Client: Here are the two sequences. The target is a YmaF family protein from Clostridium, possibly one domain of it.
Target: MSRNCCCHRHKYSGYTTCNCGHAHKCKGKTTYAPYDPHHIHYCEAYTKKEDGHCHCYLIPTSEPIPAPCGGHYHYINGPVEFNDCHNHHFNDCTSVE
The binder is an antibody Fv, heavy chain (HC) and light chain (LC).
Starting binder, the first parent: VH: QVQLVQSGGGLVKPGGSLRLSCAASGFIFSYTTMSWIRQAPGKGLEWVSDILPSGNYREYADFVKGRLTISRDNVKNSMYLHMNSLRVEDTAVYYCARELMGFLVWGQGTLVTVSA VL: EIVMTQSPGTLSLSPGETATLSCRASQMVDDDDVAWYQQRRGQAPRLLIYGASNRDTDTPDRFRGSGSGTDFILTISRLEPEDFAVYYCQYRTPRAITFGQGTKLEIK

This is the structural model for those sequences.
Amino acid sequence: MSRNCCCHRHKYSGYTTCNCGHAHKCKGKTTYAPYDPHHIHYCEAYTKKEDGHCHCYLIPTSEPIPAPCGGHYHYINGPVEFNDCHNHHFNDCTSVE
Amino acid sequence: QVQLVQSGGGLVKPGGSLRLSCAASGFIFSYTTMSWIRQAPGKGLEWVSDILPSGNYREYADFVKGRLTISRDNVKNSMYLHMNSLRVEDTAVYYCARELMGFLVWGQGTLVTVSA
Amino acid sequence: EIVMTQSPGTLSLSPGETATLSCRASQMVDDDDVAWYQQRRGQAPRLLIYGASNRDTDTPDRFRGSGSGTDFILTISRLEPEDFAVYYCQYRTPRAITFGQGTKLEIK
């Protein structure tokens, strides 16, 4: 049984900072990563908007943070791009896994 | 734009070796999981291997059995498939691919022919 | 181990018709991990649909993905000559990528 990778991923769901009266939803799953004391995940998204704009982000997570009742989570802290002429920032925690 | 440019294929005898290369541009390669997929002539798609962003973790399909090894060079933005002990059934087009939200963006493919 | 089974194996239709392609997973899967690819003769596969129902940037709106759980459908309305190709569904697991065996869409 190939368990040496033991890959997992996390969910995230939250809103960017508000800019020009707008905040955007960032929801998804991280990339897979192994259970390693210093592993990180990446949050990546690309969407096409009806008006021809898209938003894209590729944000590395923090290293694992132990959860109080077992498992771990990660902080997400990074910029997101929206082609609506506004910059946003996404700060959130992943799900515990 | 994302580009994946492949090289290194060719004709080799059974038991021989090859190294396939995939040069990437248009995205942050070092943050991206990369994959090899193959397709035998007239057949469907078959996943071969993944390599995670750091290069420290790799997965292989069961049929590989240690004969194929994936690697990456994050300075050169390149991924490799080191192929050893090749068999006639390894004859296929080999595609490199990058993951985008868990899904694949494909290179042009490289033909490997294993024939006596 | 998850198996993706496509049906039919071959679908013969004429331009202007609507194609319905099926992909069935051997167990419940997360829709977010399901994709559809088109492969024209002599070309690399290209992404059409991700997350079961989201069209990729270059995918015409006549392509529609639907379904959930174990049953996923690709519908191609108003078939164009360039749509006659092989279509693959895909599922991503933590350790691997699994493809269906493909559906060949050929001109009648």
What does the site look like?

Consultant: Residues are numbered sequentially along each chain. The target's site mixes strands and loops. It offers positive charge at R9, K29 and K48, a negative charge at E44, and greasier or aromatic surface at Y32, P34, Y42, L58 and P60. In the parent, HC Y31 lies against target Y42, L58 and P60, HC R98 forms a salt bridge with E44, and LC D30, D32 and D33 face K29 and R9. Both the structures and the binding changes are computed by a model that scores predicted interfaces; nothing here is measured.

Client: First step. If we introduced HC L52Y + HC L100I, should we expect the binder to improve?

Consultant: No, the model expects no meaningful change, so the parent stays. HC L52, in the second heavy loop, only grazes C7, Y32, A33 and P34; tyrosine settles against A33 and P34. In the third heavy loop, L100 gives up E44 as isoleucine and meets Y46, H53 and H55 instead. The whole pose shifts, so contacts gained and lost may roughly cancel.

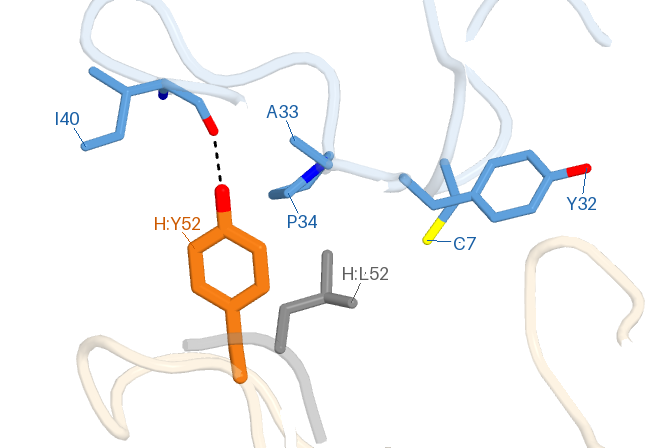
HC L52Y near target residues C7, Y32, A33 and P34, with the old side chain in gray, the new one in orange and the target in blue. These views use one predicted model apiece and draw its polar contacts as dashes; the discussion ignores those that don't recur across predictions.

Client: Next step. Had the designers chosen HC M101W, would the binder have held onto the target more firmly?

Consultant: No, far less firmly, by prediction. M101 sits in the third heavy loop, where its flexible side chain rests on target E44 and A45. With tryptophan, the model finds no arrangement of the complex it trusts. The likely reason is size: a large, rigid ring system may not fit where methionine did. This mutation was made alone, so the drop belongs to it. The parent is unchanged.

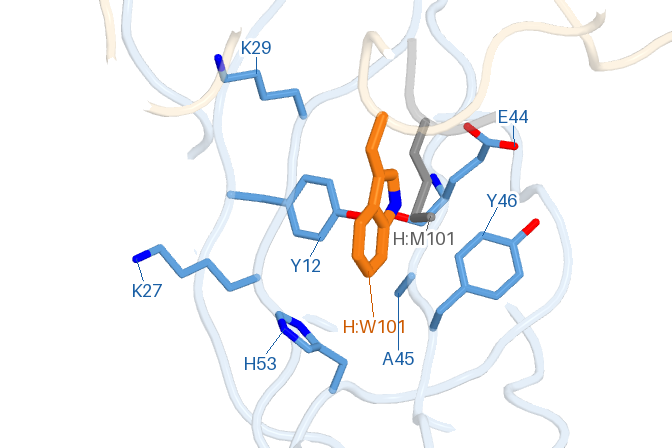
HC M101W with target residues E44, A45 and Y46 nearby.

Client: Does LC Y50D leave binding unchanged?

Consultant: No, predicted binding goes down, and the parent stays. Y50 is a light-chain framework residue with no steady contact to the target, and the pose becomes unreliable once aspartate replaces it. The contacts don't explain the loss. Swapping a large aromatic for a small charged group might disturb the binder itself, but that is only a guess.

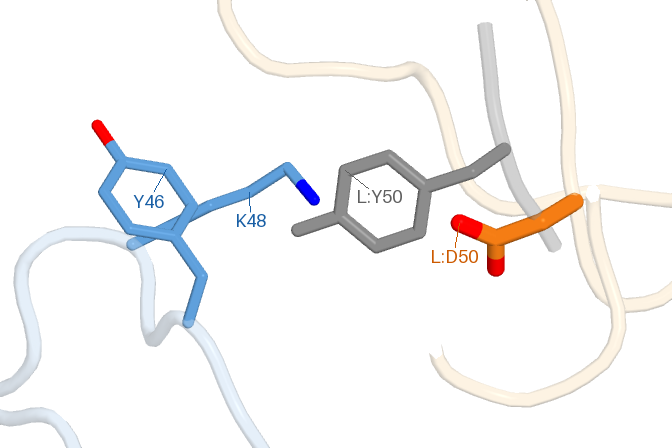
LC Y50D, with target residues Y46 and K48 drawn.

Client: If we introduced HC E59N + HC E99L + HC L100D, should we expect the binder to improve?

Consultant: No, expect a steep decline, according to the model. In the parent, L100 lies against E44, E99 only brushes it, and E59 touches nothing steadily. The triple mutant has no dependable pose. Aspartate at 100 would put a negative charge near the negative E44, a plausible source of repulsion, but the three mutations came together and none can be blamed alone. We keep the parent.

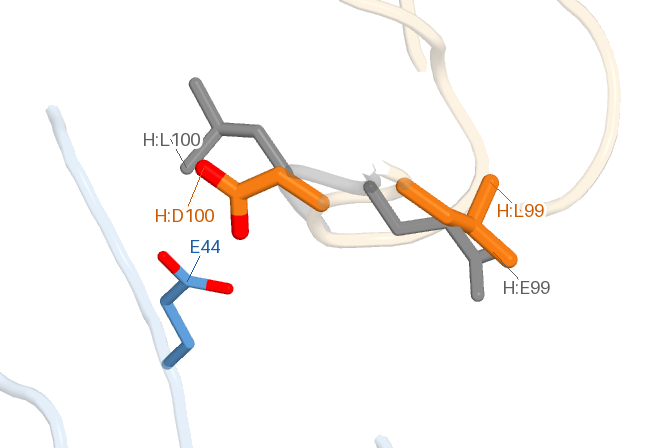
HC L100D and HC E99L laid onto the earlier design's pose, beside target E44.

Client: Had the designers chosen HC R98G + LC Y50V, would the binder have held onto the target more firmly?

Consultant: No, much less firmly, the model predicts. HC R98 holds E44 through a salt bridge, and glycine has no side chain to replace it. LC Y50 again has no steady target contact. The complex loses its reliable pose, and the lost charge pairing may contribute, but this pair doesn't separate the two mutations. The parent remains the starting design.

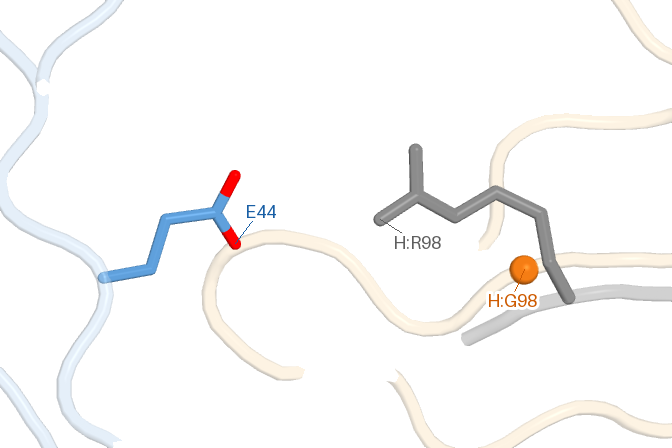
HC R98G beside target E44.

Client: Does HC Y31W + HC E59I + LC P94A leave binding unchanged?

Consultant: No, predicted binding goes up, and all three mutations carry forward into a new parent. In the first heavy loop, W31 covers the same Y42, L58 and P60 that Y31 did. I59 now lightly touches C7. In the third light loop, A94 still rests on C7 and Y32, and its backbone adds a hydrogen bond to Y32. Elsewhere, HC L100 reaches Y46 and LC D33 pairs with K29. Tryptophan's larger aromatic surface suits that greasy patch, but the gain belongs to the trio.

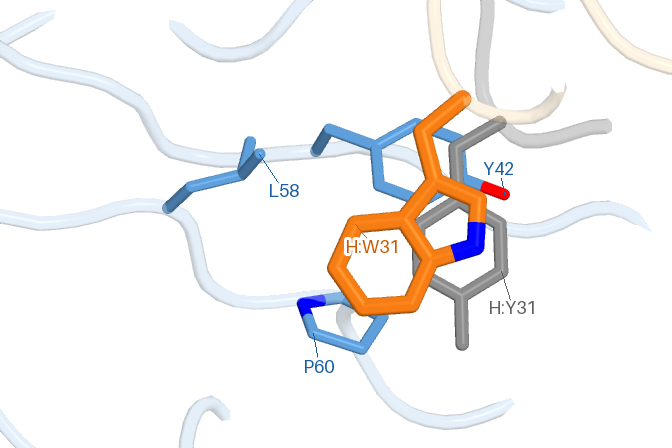
HC Y31W against target residues Y42, L58 and P60.

Client: On this new parent, if we introduced HC L100I + HC M101F + LC R95H, should we expect the binder to improve?

Consultant: No, a large decline is predicted. L100 touches E44 and Y46, M101 lies on A45, and LC R95 just reaches N4 and C5. None of these contacts can be relied on in the mutant, which has no credible pose. A rigid ring at 101 may again fit poorly, as tryptophan seemed to, though the three mutations aren't separated. The parent stands.

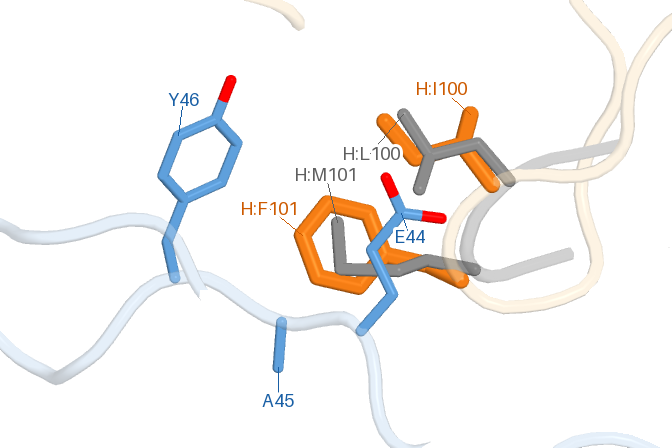
HC M101F and HC L100I near target residues E44, A45 and Y46.

Client: Had the designers chosen LC D30E, would the binder have held onto the target more firmly?

Consultant: No, about as firmly as before, by prediction. D30, in the first light loop, forms a salt bridge with K29. Glutamate keeps that bridge and adds one to R9. Both side chains are acids facing positive charge, which probably explains why the exchange is tolerated; the extra bridge brings no predicted gain. The parent keeps D30.

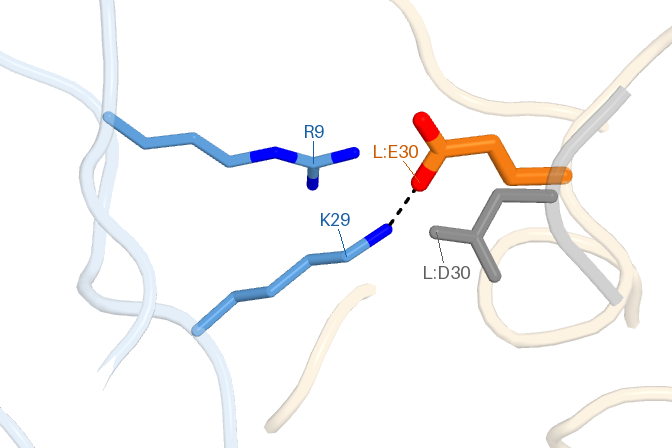
LC D30E facing target residues R9 and K29.

Client: Does HC E99K + LC D33W + LC R95L leave binding unchanged?

Consultant: No, predicted binding falls sharply, so the parent stays. LC D33 makes salt bridges with R9 and K29, while HC E99 and LC R95 have only slight contacts, with E44 and with N4 and C5. The mutant's pose can't be trusted. Tryptophan carries no charge to answer R9 and K29, a reasonable suspect, but the other two mutations may share the blame.

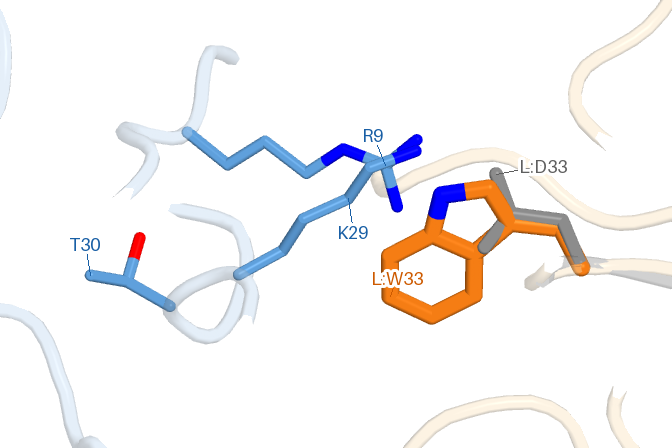
LC D33W laid onto the earlier design's pose, near target residues R9 and K29.

Client: If we introduced LC T57A, should we expect the binder to improve?

Consultant: No, the model expects no meaningful change. T57, in the second light loop, rests on K48, and alanine loses that contact. Since this is a single mutation, the threonine's contact appears to be worth little in the model. The parent keeps T57.

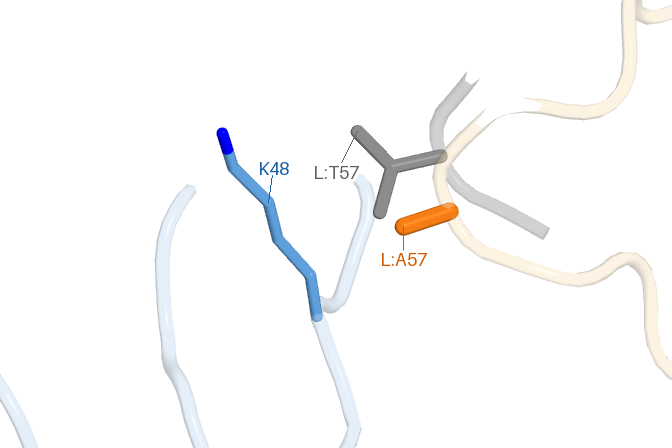
LC T57A beside target K48.

Client: Had the designers chosen HC F103V, would the binder have held onto the target more firmly?

Consultant: No, less firmly, the model predicts, and the parent is kept. F103 is near the end of the third heavy loop, and neither phenylalanine nor valine has a steady target contact. The contacts therefore leave the drop unexplained. The larger aromatic may help support the loop, but nothing here shows it.

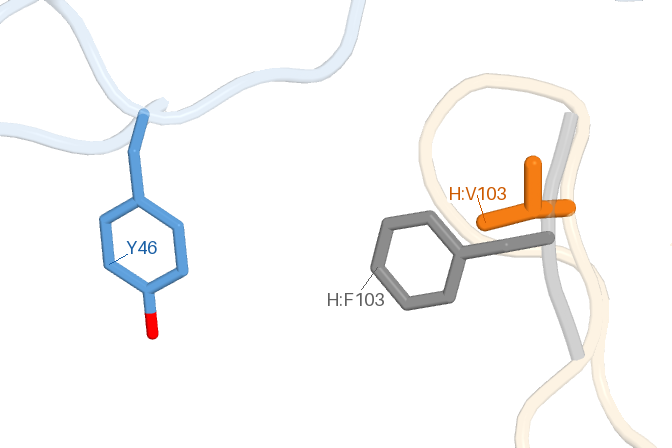
HC F103V, with target Y46 drawn.

Client: Does HC L52Y + LC T93D leave binding unchanged?

Consultant: No, predicted binding goes down. HC L52 now sits on A33, and tyrosine spreads over C7, Y32, A33 and P34. LC position 93 just grazes Y32 either way. Meanwhile the backbone hydrogen bond from LC A94 to Y32 disappears, which may outweigh the wider tyrosine contact. Which mutation costs the bond is unclear. The parent holds.

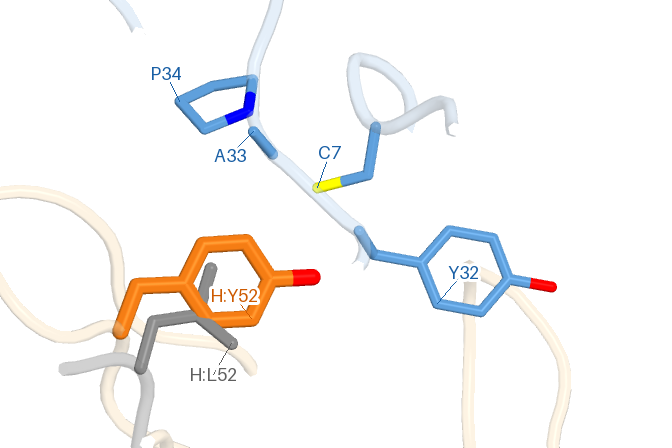
HC L52Y over target residues C7, Y32, A33 and P34.

Client: If we introduced HC R98K + HC L100I + LC R95A, should we expect the binder to improve?

Consultant: No, no meaningful change is expected by the model. Lysine at 98 keeps the positive charge but loses the salt bridge with E44 and only skims H55. I100 keeps E44 and Y46 and adds H55, and A95 drops the slight contacts of R95. The added H55 contact may offset the lost bridge. The parent is unaltered.

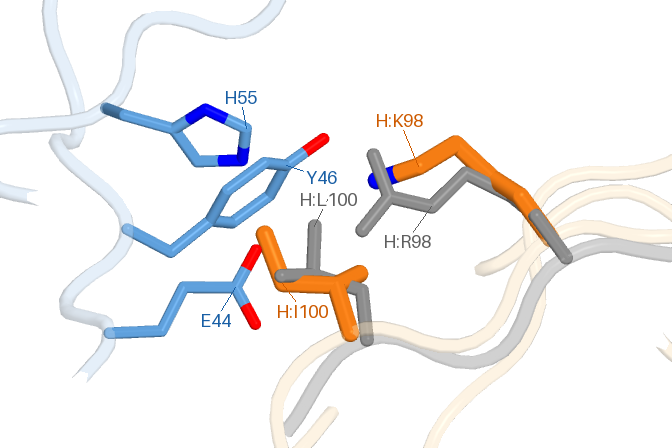
HC L100I and HC R98K near target residues E44, Y46 and H55.

Client: Had the designers chosen HC L100V + LC T57W + LC A94M, would the binder have held onto the target more firmly?

Consultant: No, less firmly, by prediction. V100 keeps E44 but loses Y46, as expected of a shorter side chain. W57 leaves K48 and only brushes Y46. M94 keeps its backbone hydrogen bond and its contact with Y32, but loses C7. Several small losses fit the decline, though no single mutation can be charged with it. The parent stays.

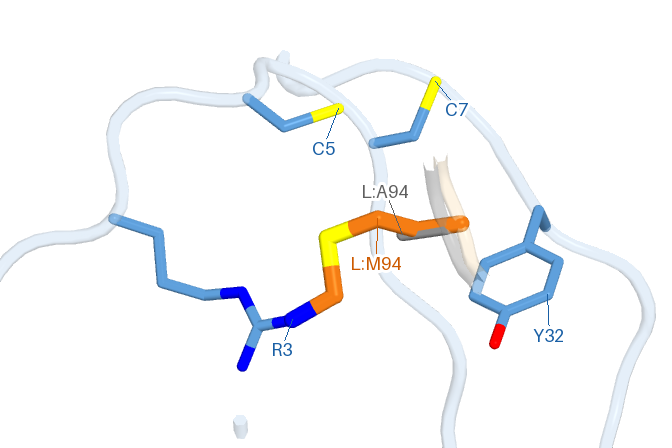
LC A94M near target residues C7 and Y32.

Client: Does LC D32Y leave binding unchanged?

Consultant: No, predicted binding goes up, and D32Y joins the parent. In the current parent, D32 has only a slight contact with K29, in the first light loop. Tyrosine lies across G28 and K29. The likely reason is that a broad aromatic side chain covers more surface here than a weakly engaged acid. This is a single mutation, so the credit is its own.

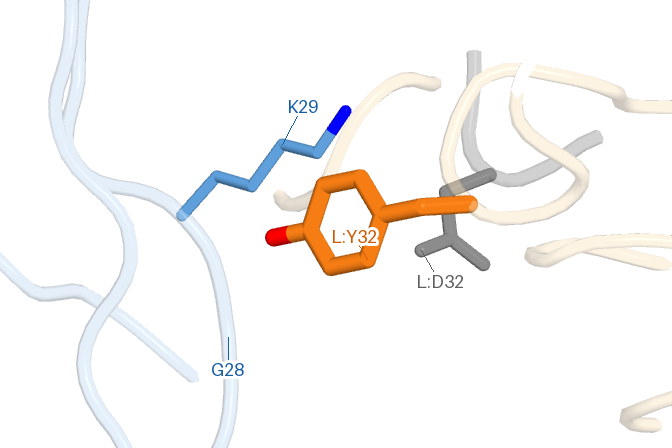
LC D32Y over target residues G28 and K29.

Client: If we introduced HC S54E + HC G102S, should we expect the binder to improve?

Consultant: Yes, improvement is predicted, and both mutations enter the parent. Neither S54, in the second heavy loop, nor G102, in the third, had a steady target contact. E54 now hydrogen-bonds to Y42, and S102 to R9. The pose also shifts, bringing HC L52 onto Y32. Two polar side chains finding partners is a sensible explanation, but the pair shares the credit.

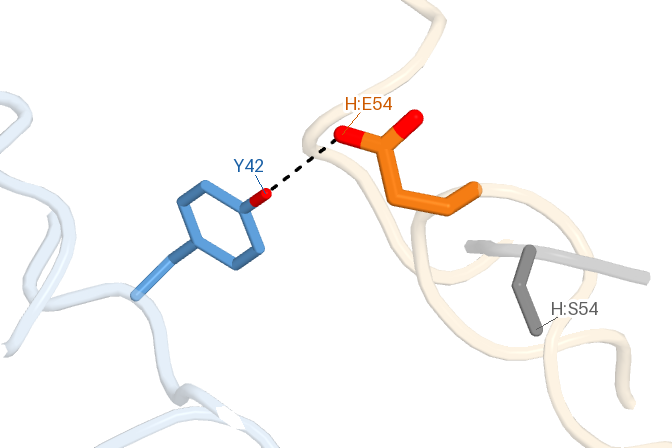
HC S54E beside target Y42.

Client: Had the designers chosen HC I28K + HC Y57W, would the binder have held onto the target more firmly?

Consultant: No, about as firmly as before, the model predicts. K28 still lies against L58, as I28 did. W57 keeps P34 but trades R3 and C7 for N4 and C5. One aromatic replaces another with a similar amount of contact, which fits the flat result. The parent is retained.

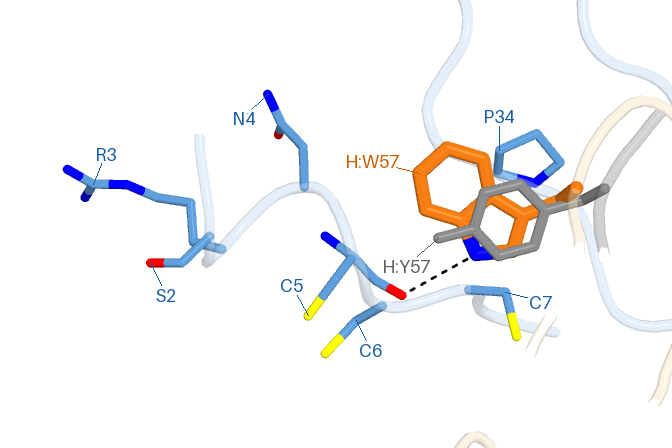
HC Y57W near target residues R3, N4, C5, C7 and P34.

Client: Which design is the overall best, then?

Consultant: The last parent, with HC Y31W + S54E + E59I + G102S and LC D32Y + P94A. It is predicted to bind far better than the starting design, though confidence in its modelled interface is only moderate.
Final binder: VH: QVQLVQSGGGLVKPGGSLRLSCAASGFIFSWTTMSWIRQAPGKGLEWVSDILPEGNYRIYADFVKGRLTISRDNVKNSMYLHMNSLRVEDTAVYYCARELMSFLVWGQGTLVTVSA VL: EIVMTQSPGTLSLSPGETATLSCRASQMVDDYDVAWYQQRRGQAPRLLIYGASNRDTDTPDRFRGSGSGTDFILTISRLEPEDFAVYYCQYRTARAITFGQGTKLEIK

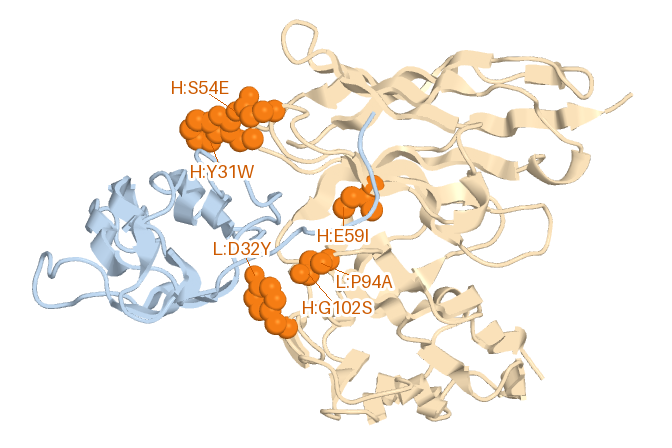
The whole final complex, with the target in pale blue, the binder in pale orange and the side chains that differ from the start as orange spheres.

Client: So what does this target want from a binder?

Consultant: The predictions favor matching each patch with its own chemistry. Against Y42, L58 and P60, they favor an aromatic at HC 31, with tryptophan part of a successful trio. Near K29 and R9, they favor an acid at LC 30, where either length serves, and probably at LC 33. LC 32 does better as tyrosine.

Around E44, A45 and Y46, keep methionine at HC 101 and avoid bulky rings there. HC 100 accepts leucine or isoleucine; valine and aspartate appeared only in losing combinations. Arginine at HC 98 pairs with E44, yet lysine was tolerated in one combination, so that bridge may not be essential.

Polar side chains at HC 54 and 102 look useful together, reaching Y42 and R9. Near Y32, a small residue at LC 94 is the safer choice, and HC L52Y widens contact without a predicted gain.

Finally, keep LC Y50 and HC F103. Neither steadily touches the target, yet replacing either one alone lowers predicted binding. Contact counts for less than it seems, too: LC T57 can lose its hold on K48 at no predicted cost.